The binder lay across a face of a Helicobacter DapH/DapD/GlmU-related protein where short strands and loops expose aromatic and aliphatic side chains, bordered by polar ones. It was a 68-residue minibinder with two helices. All structures and effects on binding were computed, not measured.

Target sequence: MGENVFIFENVVLQPFVKIGDNVSILPASIVCHDSYIGDHCFVASGVCINGFVEVRSNCFLGAGSIIKNGVCLGEKSLIGAGCCILKDTNTGSVYRSSDAIRLSKNSWDINL

Starting binder: GSDDLIDLYEEMLPDMKEFIKLFKKRVKKKKKKGKDPKKEVKRFKKNLKSVMDMVLWAFKKIKKEMNQ

Modelled complex:
């Protein structure tokens, strides 16, 4: 584990995780096995970094985002809240999740 | 587009505010236990600067697009 790392409550770090310098990991995030978090990364609350993920330096991972197993996040990637990243990102990439879709019926109008 | 960048910036700010709030709670707990928080505050300020630099980068991009 590098220098100046803040790990908050209920963070899970699985085996063989490596963390660089100046990293913050907010509550309830999980960093799965064999993953790497580069220098100056910010991992917000409830983030799921799956196995064999490489997060390169200066990445921002928004709350509730999910990084698929084996993905590499290029340097300075900005991952918005709730994003599900399925493929490698380029340096400086920016991602934003879609809003939920509100259906026209109310829950009490749906026949089960 | 510029609307997407503004929206992302607005999403980044709450996460940064949560980081500050969580750290303030740690400082309070440390003081209640009679411990000196100075070293931890110094370390926090370094990490906060990294987060602020990312937010500032997004803001500069928005400002540049609005001036074009």
């Amino acid at each position: 584990m590098g220098e100046n790392v803040f790990i908050f409550e209920n963070v899970v770090l699985q085996p063989f995780v490596k963390i660089g310098d100046n990293v913050s990991i907010l509550p309830a995030s999980i960093v799965c096995h064999d993953s790497y978090i580069g220098d100056h990364c910010f991992v917000a609350s409830g983030v799921c970094i799956n196995g064999f993920v490489e997060v390169r330096s200066n990445c921002f991972l928004g709350a509730g985002s999910i990084i698929k197993n084996g993905v590499c996040l290029g340097e300075k990637s900005l991952i918005g809240a709730g994003c599900c990243i399925l493929k490698d990102t380029n340096t400086g990439s920016v991602y934003r999740s879609s809003d939920a879709i509100r259906l026209s019926k109310n829950s009490w109008d749906i026949n089960l | 587009g510029s609307d997407d960048l503004i929206d992302l910036y607005e999403e980044m700010l709450p996460d940064m505010k949560e980081f500050i709030k969580l750290f303030k709670k740690r400082v309070k707990k440390k003081k209640k236990k009679g411990k000196d928080p100075k070293k931890e505050v110094k370390r926090f300020k370094k990490n906060l600067k990294s987060v602020m630099d990312m937010v500032l980068w997004a803001f500069k991009k928005i400002k540049k697009e609005m001036n074009q």

The covered surface ran from the target's F6 and F8, across F42 and F60, to L78, V94 and R96.

## Design 1: R26K and V51S

By the model's reckoning, the R26K/V51S variant was a weaker binder than the start. In helix 1, R26 had hydrogen-bonded to the target's I7 backbone and leaned on F8, whereas lysine made no lasting contact. In helix 2, serine only grazed the target's F42, which V51 had covered. Either loss could have been responsible.

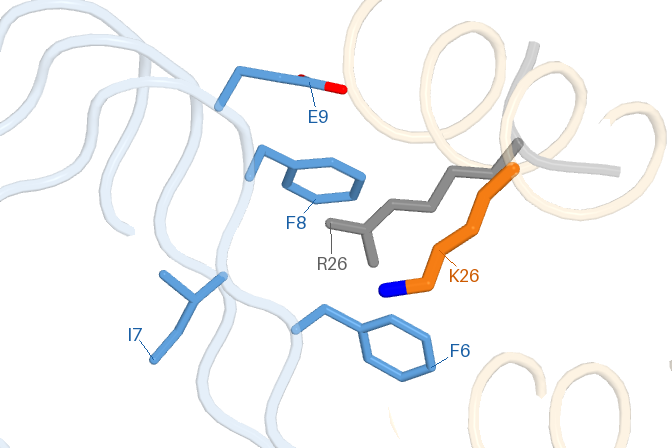
R26K beside target F6, I7, F8 and E9, with the old side chain gray, the new one orange and target residues blue. Here and below, any dashes link polar atoms that lie close in one sampled model; the text counts only contacts that most of the models share.

## Design 2: E11F and S50F

Set against the running best, the E11F/S50F variant was about equal in predicted binding. Phenylalanine in helix 1 gave up E11's salt bridge to target R96 and hydrogen bond to the A81 backbone. In helix 2, F50 traded a hydrogen bond to target H40 for packing against H40 and N22. A gain may have offset a loss, or neither mattered much.

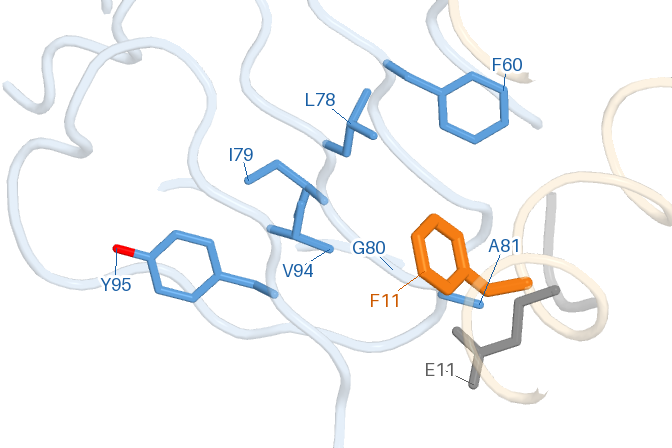
E11F near target G80 and A81.

## Design 3: L8E and F23I

The binder was changed by L8E and F23I, and predicted binding suffered. L8 had rested on the target's L78 and V94. Glutamate left L78 for R96, and the binder's E11 lost its salt bridge. I23 still reached target F6 and added F8, so the charge beside a hydrophobic patch seemed the likelier cause.

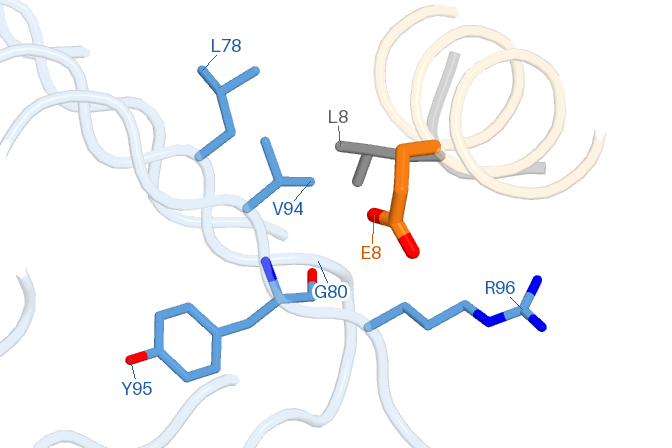
L8E near target L78, V94 and R96.

## Design 4: M12E and E40F

When M12E and E40F were introduced, the modelled complex was far weaker. E12 occupied methionine's place against target F60 and L78, probably at a high cost for shielding a carboxylate from water. F40 kept glutamate's contact with target F6, but the binder's F23 and F44 lost theirs, so crowding may have contributed.

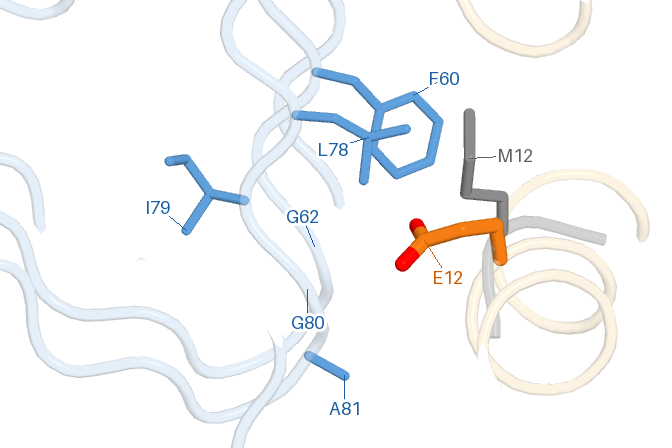
M12E near target F60 and L78.

## Design 5: D7L and A58V

In terms of predicted binding, D7L and A58V made the binder superior to the running best, and both were carried forward. L7 lay against target R96 without aspartate's salt bridge, while V58 just reached target L78, which alanine had not. Extra nonpolar contact may have helped, though these small changes hardly explained the gain.

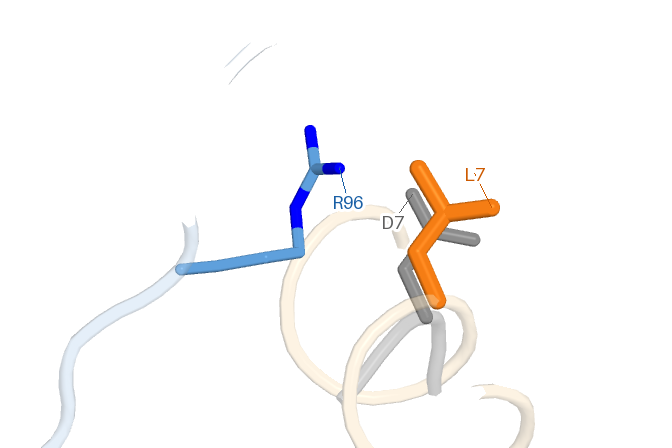
D7L beside target R96.

## Design 6: K25R and R43N

The model rated the K25R/R43N variant about as good a binder as the running best. Neither residue at binder position 25 engaged the target. N43 retained the backbone hydrogen bond to target N4 and the packing against N4 and F6, suggesting that arginine's additional bond to N4 was dispensable.

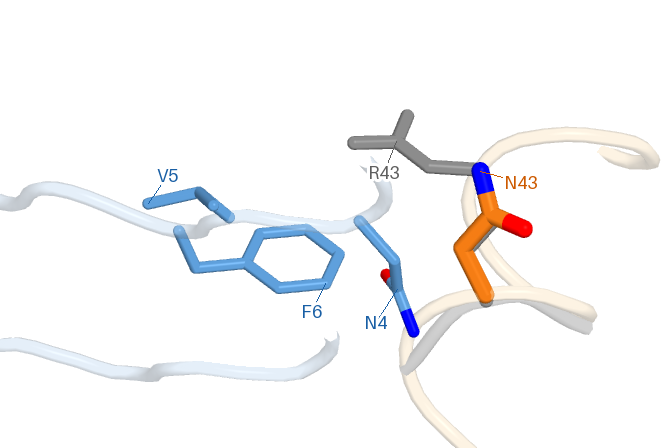
R43N near target N4, V5 and F6.

## Design 7: E40M and S50I

Compared with the running best, the E40M/S50I variant had superior predicted binding and took its place. Methionine offered target F6 an uncharged partner, plausibly better suited to an aromatic ring than glutamate. Isoleucine replaced serine's hydrogen bond to target H40 with packing against H40 and N22. The pair prevailed even though the binder's N47 lost its bond to the target's V23 backbone.

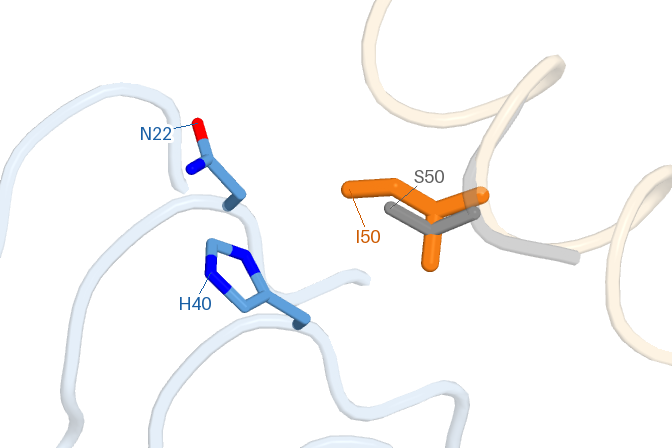
S50I beside target N22 and H40.

## Design 8: F19H and I50L

Changing the binder by F19H and I50L impaired predicted binding. F19 had sat among the target's F8, S24, L26 and F42. Histidine kept these neighbours and hydrogen-bonded to S24, but its polar ring probably suited this largely hydrophobic site less well. L50 also held target H40 while letting go of N22.

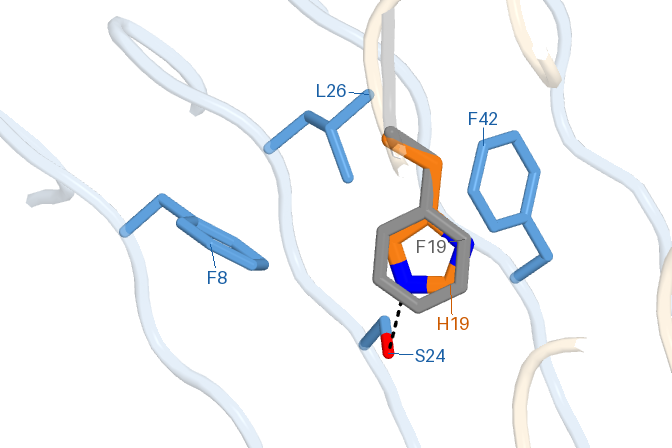
F19H among target F8, S24, L26 and F42.

## Design 9: L8Y and R26E

With L8Y and R26E, the predicted complex was weaker. L8 by now only skimmed the target, and tyrosine reached further, onto L78, I79, G80 and V94, while the binder's D4 lost a salt bridge to R96. E26 gave up arginine's hold on target I7 and F8 and came close to E9. Repulsion between the glutamates may have outweighed any added packing.

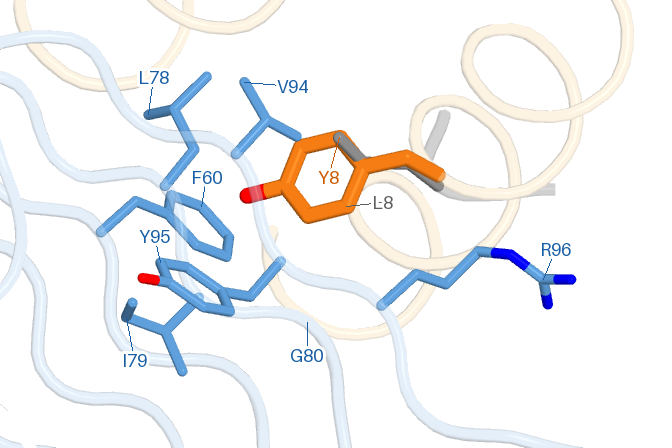
L8Y near target L78, I79, G80 and V94.

## Design 10: E11P, F44L and I50L

Together, E11P, F44L and I50L made the binder inferior to the running best in the model. Proline lost E11's polar bonds to target A81 and R96 and may have strained helix 1. L44 still met target F6, but the binder's F23 and N47 no longer did, and L50 again missed N22. The blame could not be apportioned.

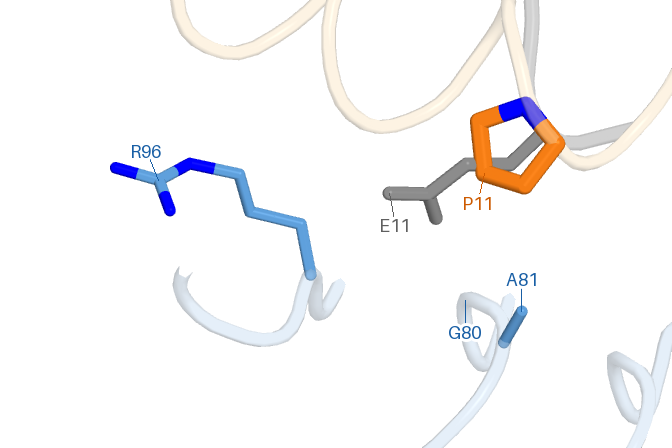
E11P near target G80, A81 and R96.

## Design 11: P14A, W57V and K61M

By the model's reckoning, the P14A/W57V/K61M variant was a stronger binder, and it became the running best. V57 surrendered most of tryptophan's contact with target L78 and V94, but M61 reached V94, where lysine had made no lasting contact. Position 14 stayed clear of the target, so any benefit from alanine presumably came through a steadier helix 1.

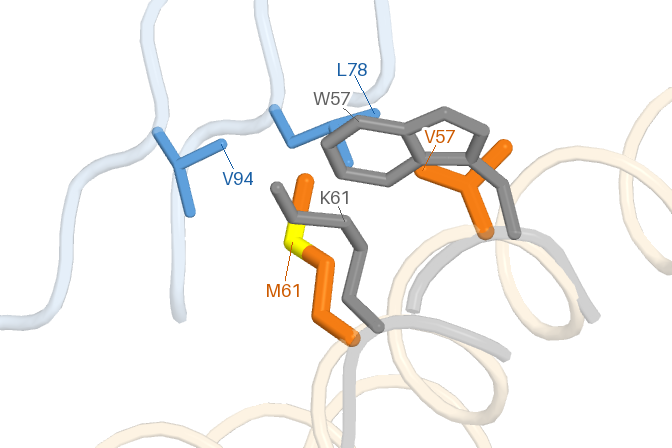
W57V and K61M beside target L78 and V94.

## Design 12: L7F and R26L

Against the running best, the L7F/R26L variant was found to be much the same in computed binding. F7 lay against target R96 as leucine had, though the binder's E11 lost its salt bridge there. L26 gave up the bond to the target's I7 backbone but, unlike lysine or glutamate, stayed on F8. That packing may have been arginine's more useful role.

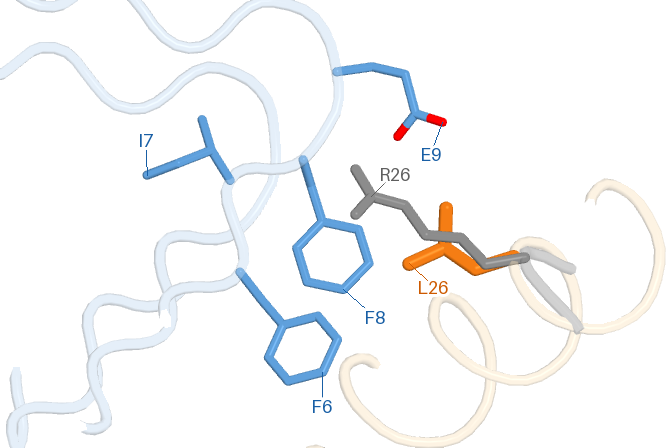
R26L near target I7, F8 and E9.

## Design 13: E18D and F23A

The binder was changed by E18D and F23A, with little net effect on predicted binding. The shorter side chains largely withdrew from target L26 and F6, respectively. Meanwhile the binder's F44 reached F8, M12 reached L78 and R26 paired with E9, which perhaps compensated.

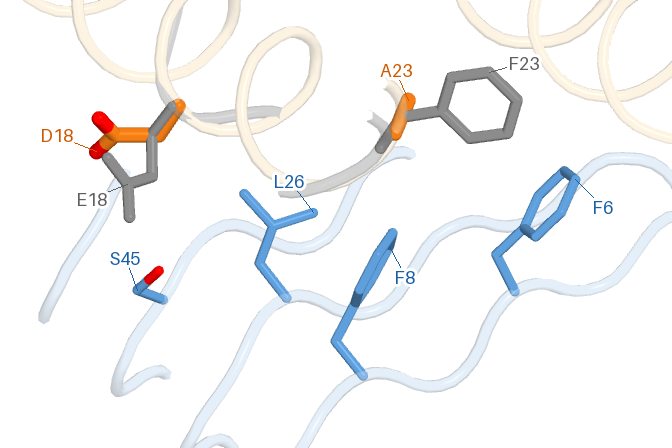
E18D and F23A near target F6, F8 and L26.

## Design 14: M12A and F19Q

When M12A and F19Q were introduced, the computed complex was far weaker. Alanine still touched target F60, but with much less side chain to offer. Q19 hydrogen-bonded to target S24 and kept L26 and F42, yet lost F8. As with histidine, a new hydrogen bond apparently could not make up for lost hydrophobic surface.

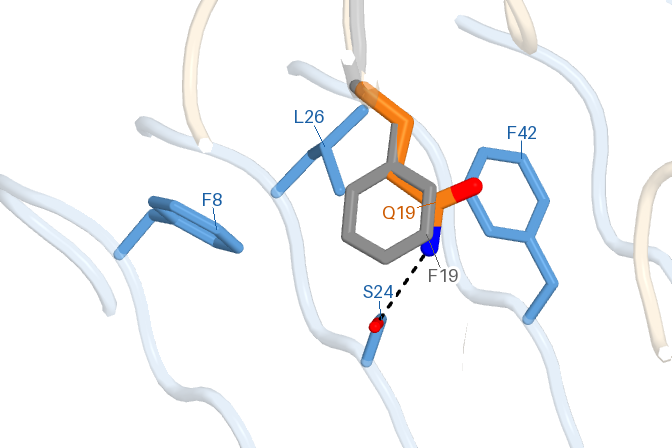
F19Q among target F8, S24, L26 and F42.

## Design 15: E11A and K46Y

For predicted binding, E11A and K46Y left the binder on par with the running best. Y46 lay against target N22 as lysine had, while the binder's I50 slipped off it. Alanine removed E11's bonds to target A81 and R96. Together with design 2, this suggested that those bonds contributed little.

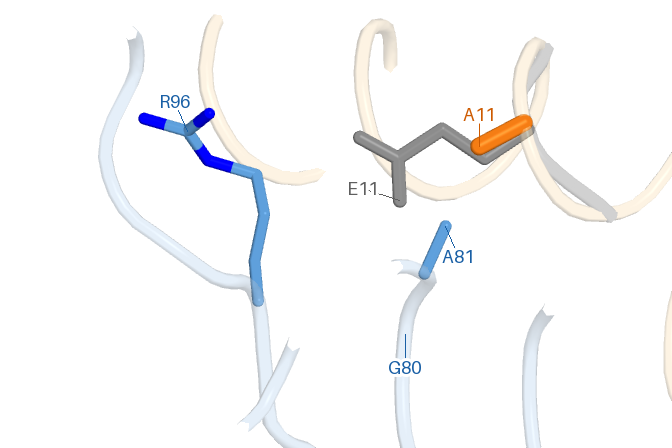
E11A near target G80, A81 and R96.

## Design 16: E11N, M12I and N47L

The model judged the E11N/M12I/N47L variant a far weaker binder than the running best. N11 lost glutamate's polar bonds, a loss tolerated before. I12 touched target F60 and L78, though its branched shape may have fitted less well than methionine. L47 remained in contact but could not reproduce asparagine's hydrogen bonds to target N4 and S24, probably leaving polar groups unsatisfied.

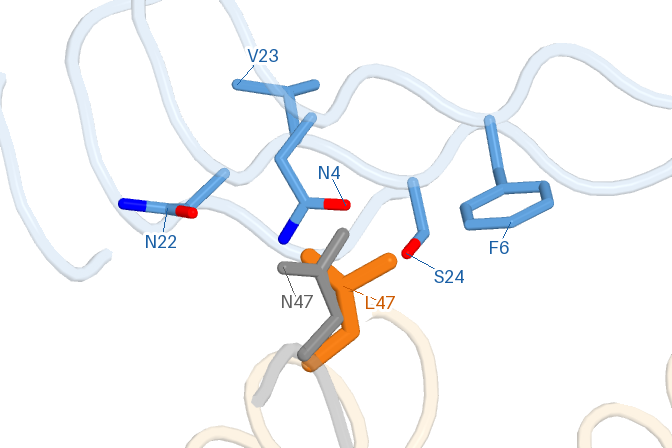
N47L among target N4, F6, N22, V23 and S24.

## The resulting binder

The best overall was design 11, carrying D7L, P14A, E40M, S50I, W57V, A58V and K61M. Its predicted binding was far better than the start's, and its interface was modelled with confidence.

Final binder: GSDDLILLYEEMLADMKEFIKLFKKRVKKKKKKGKDPKKMVKRFKKNLKIVMDMVLVVFKMIKKEMNQ

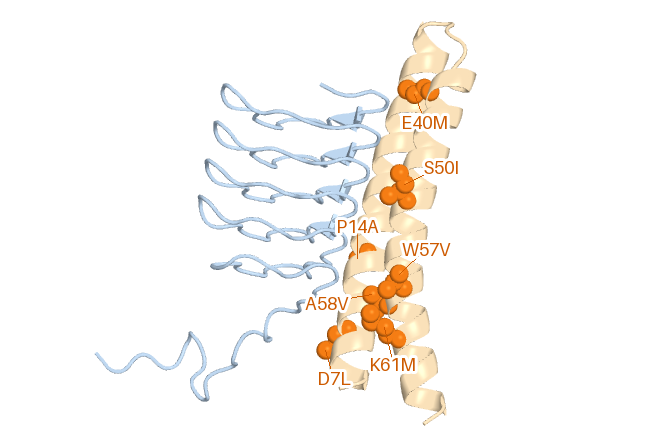
The final complex, with the target pale blue, the binder pale orange and side chains that differ from the start as orange spheres.

## What the target wants

The predictions favored a hydrophobic centre, with binder M12 on target F60 and F19 among F8, L26 and F42. Every design altering either fared worse, although substitutions always came in groups, so individual roles remain inferences. Polar residues at 19, and charged, small or branched ones at 12, looked best avoided.

Around that centre, the predictions favored nonpolar binder side chains: M40 on target F6, I50 on N22 and H40, V51 on F42 and F60, L7 along R96, and M61 on V94. Position 26 seemed to need a side chain that reached F8, whether arginine or leucine. Among polar residues, N47 had the best case for being kept, bonding to target N4 and S24, while E11 and R43 appeared replaceable. The binder's D15, bonded to the target's A63 backbone, and M54, against F60, were never tested. Glutamate near the target's hydrophobic patches or E9, and proline within helix 1, were associated with weaker predicted binding.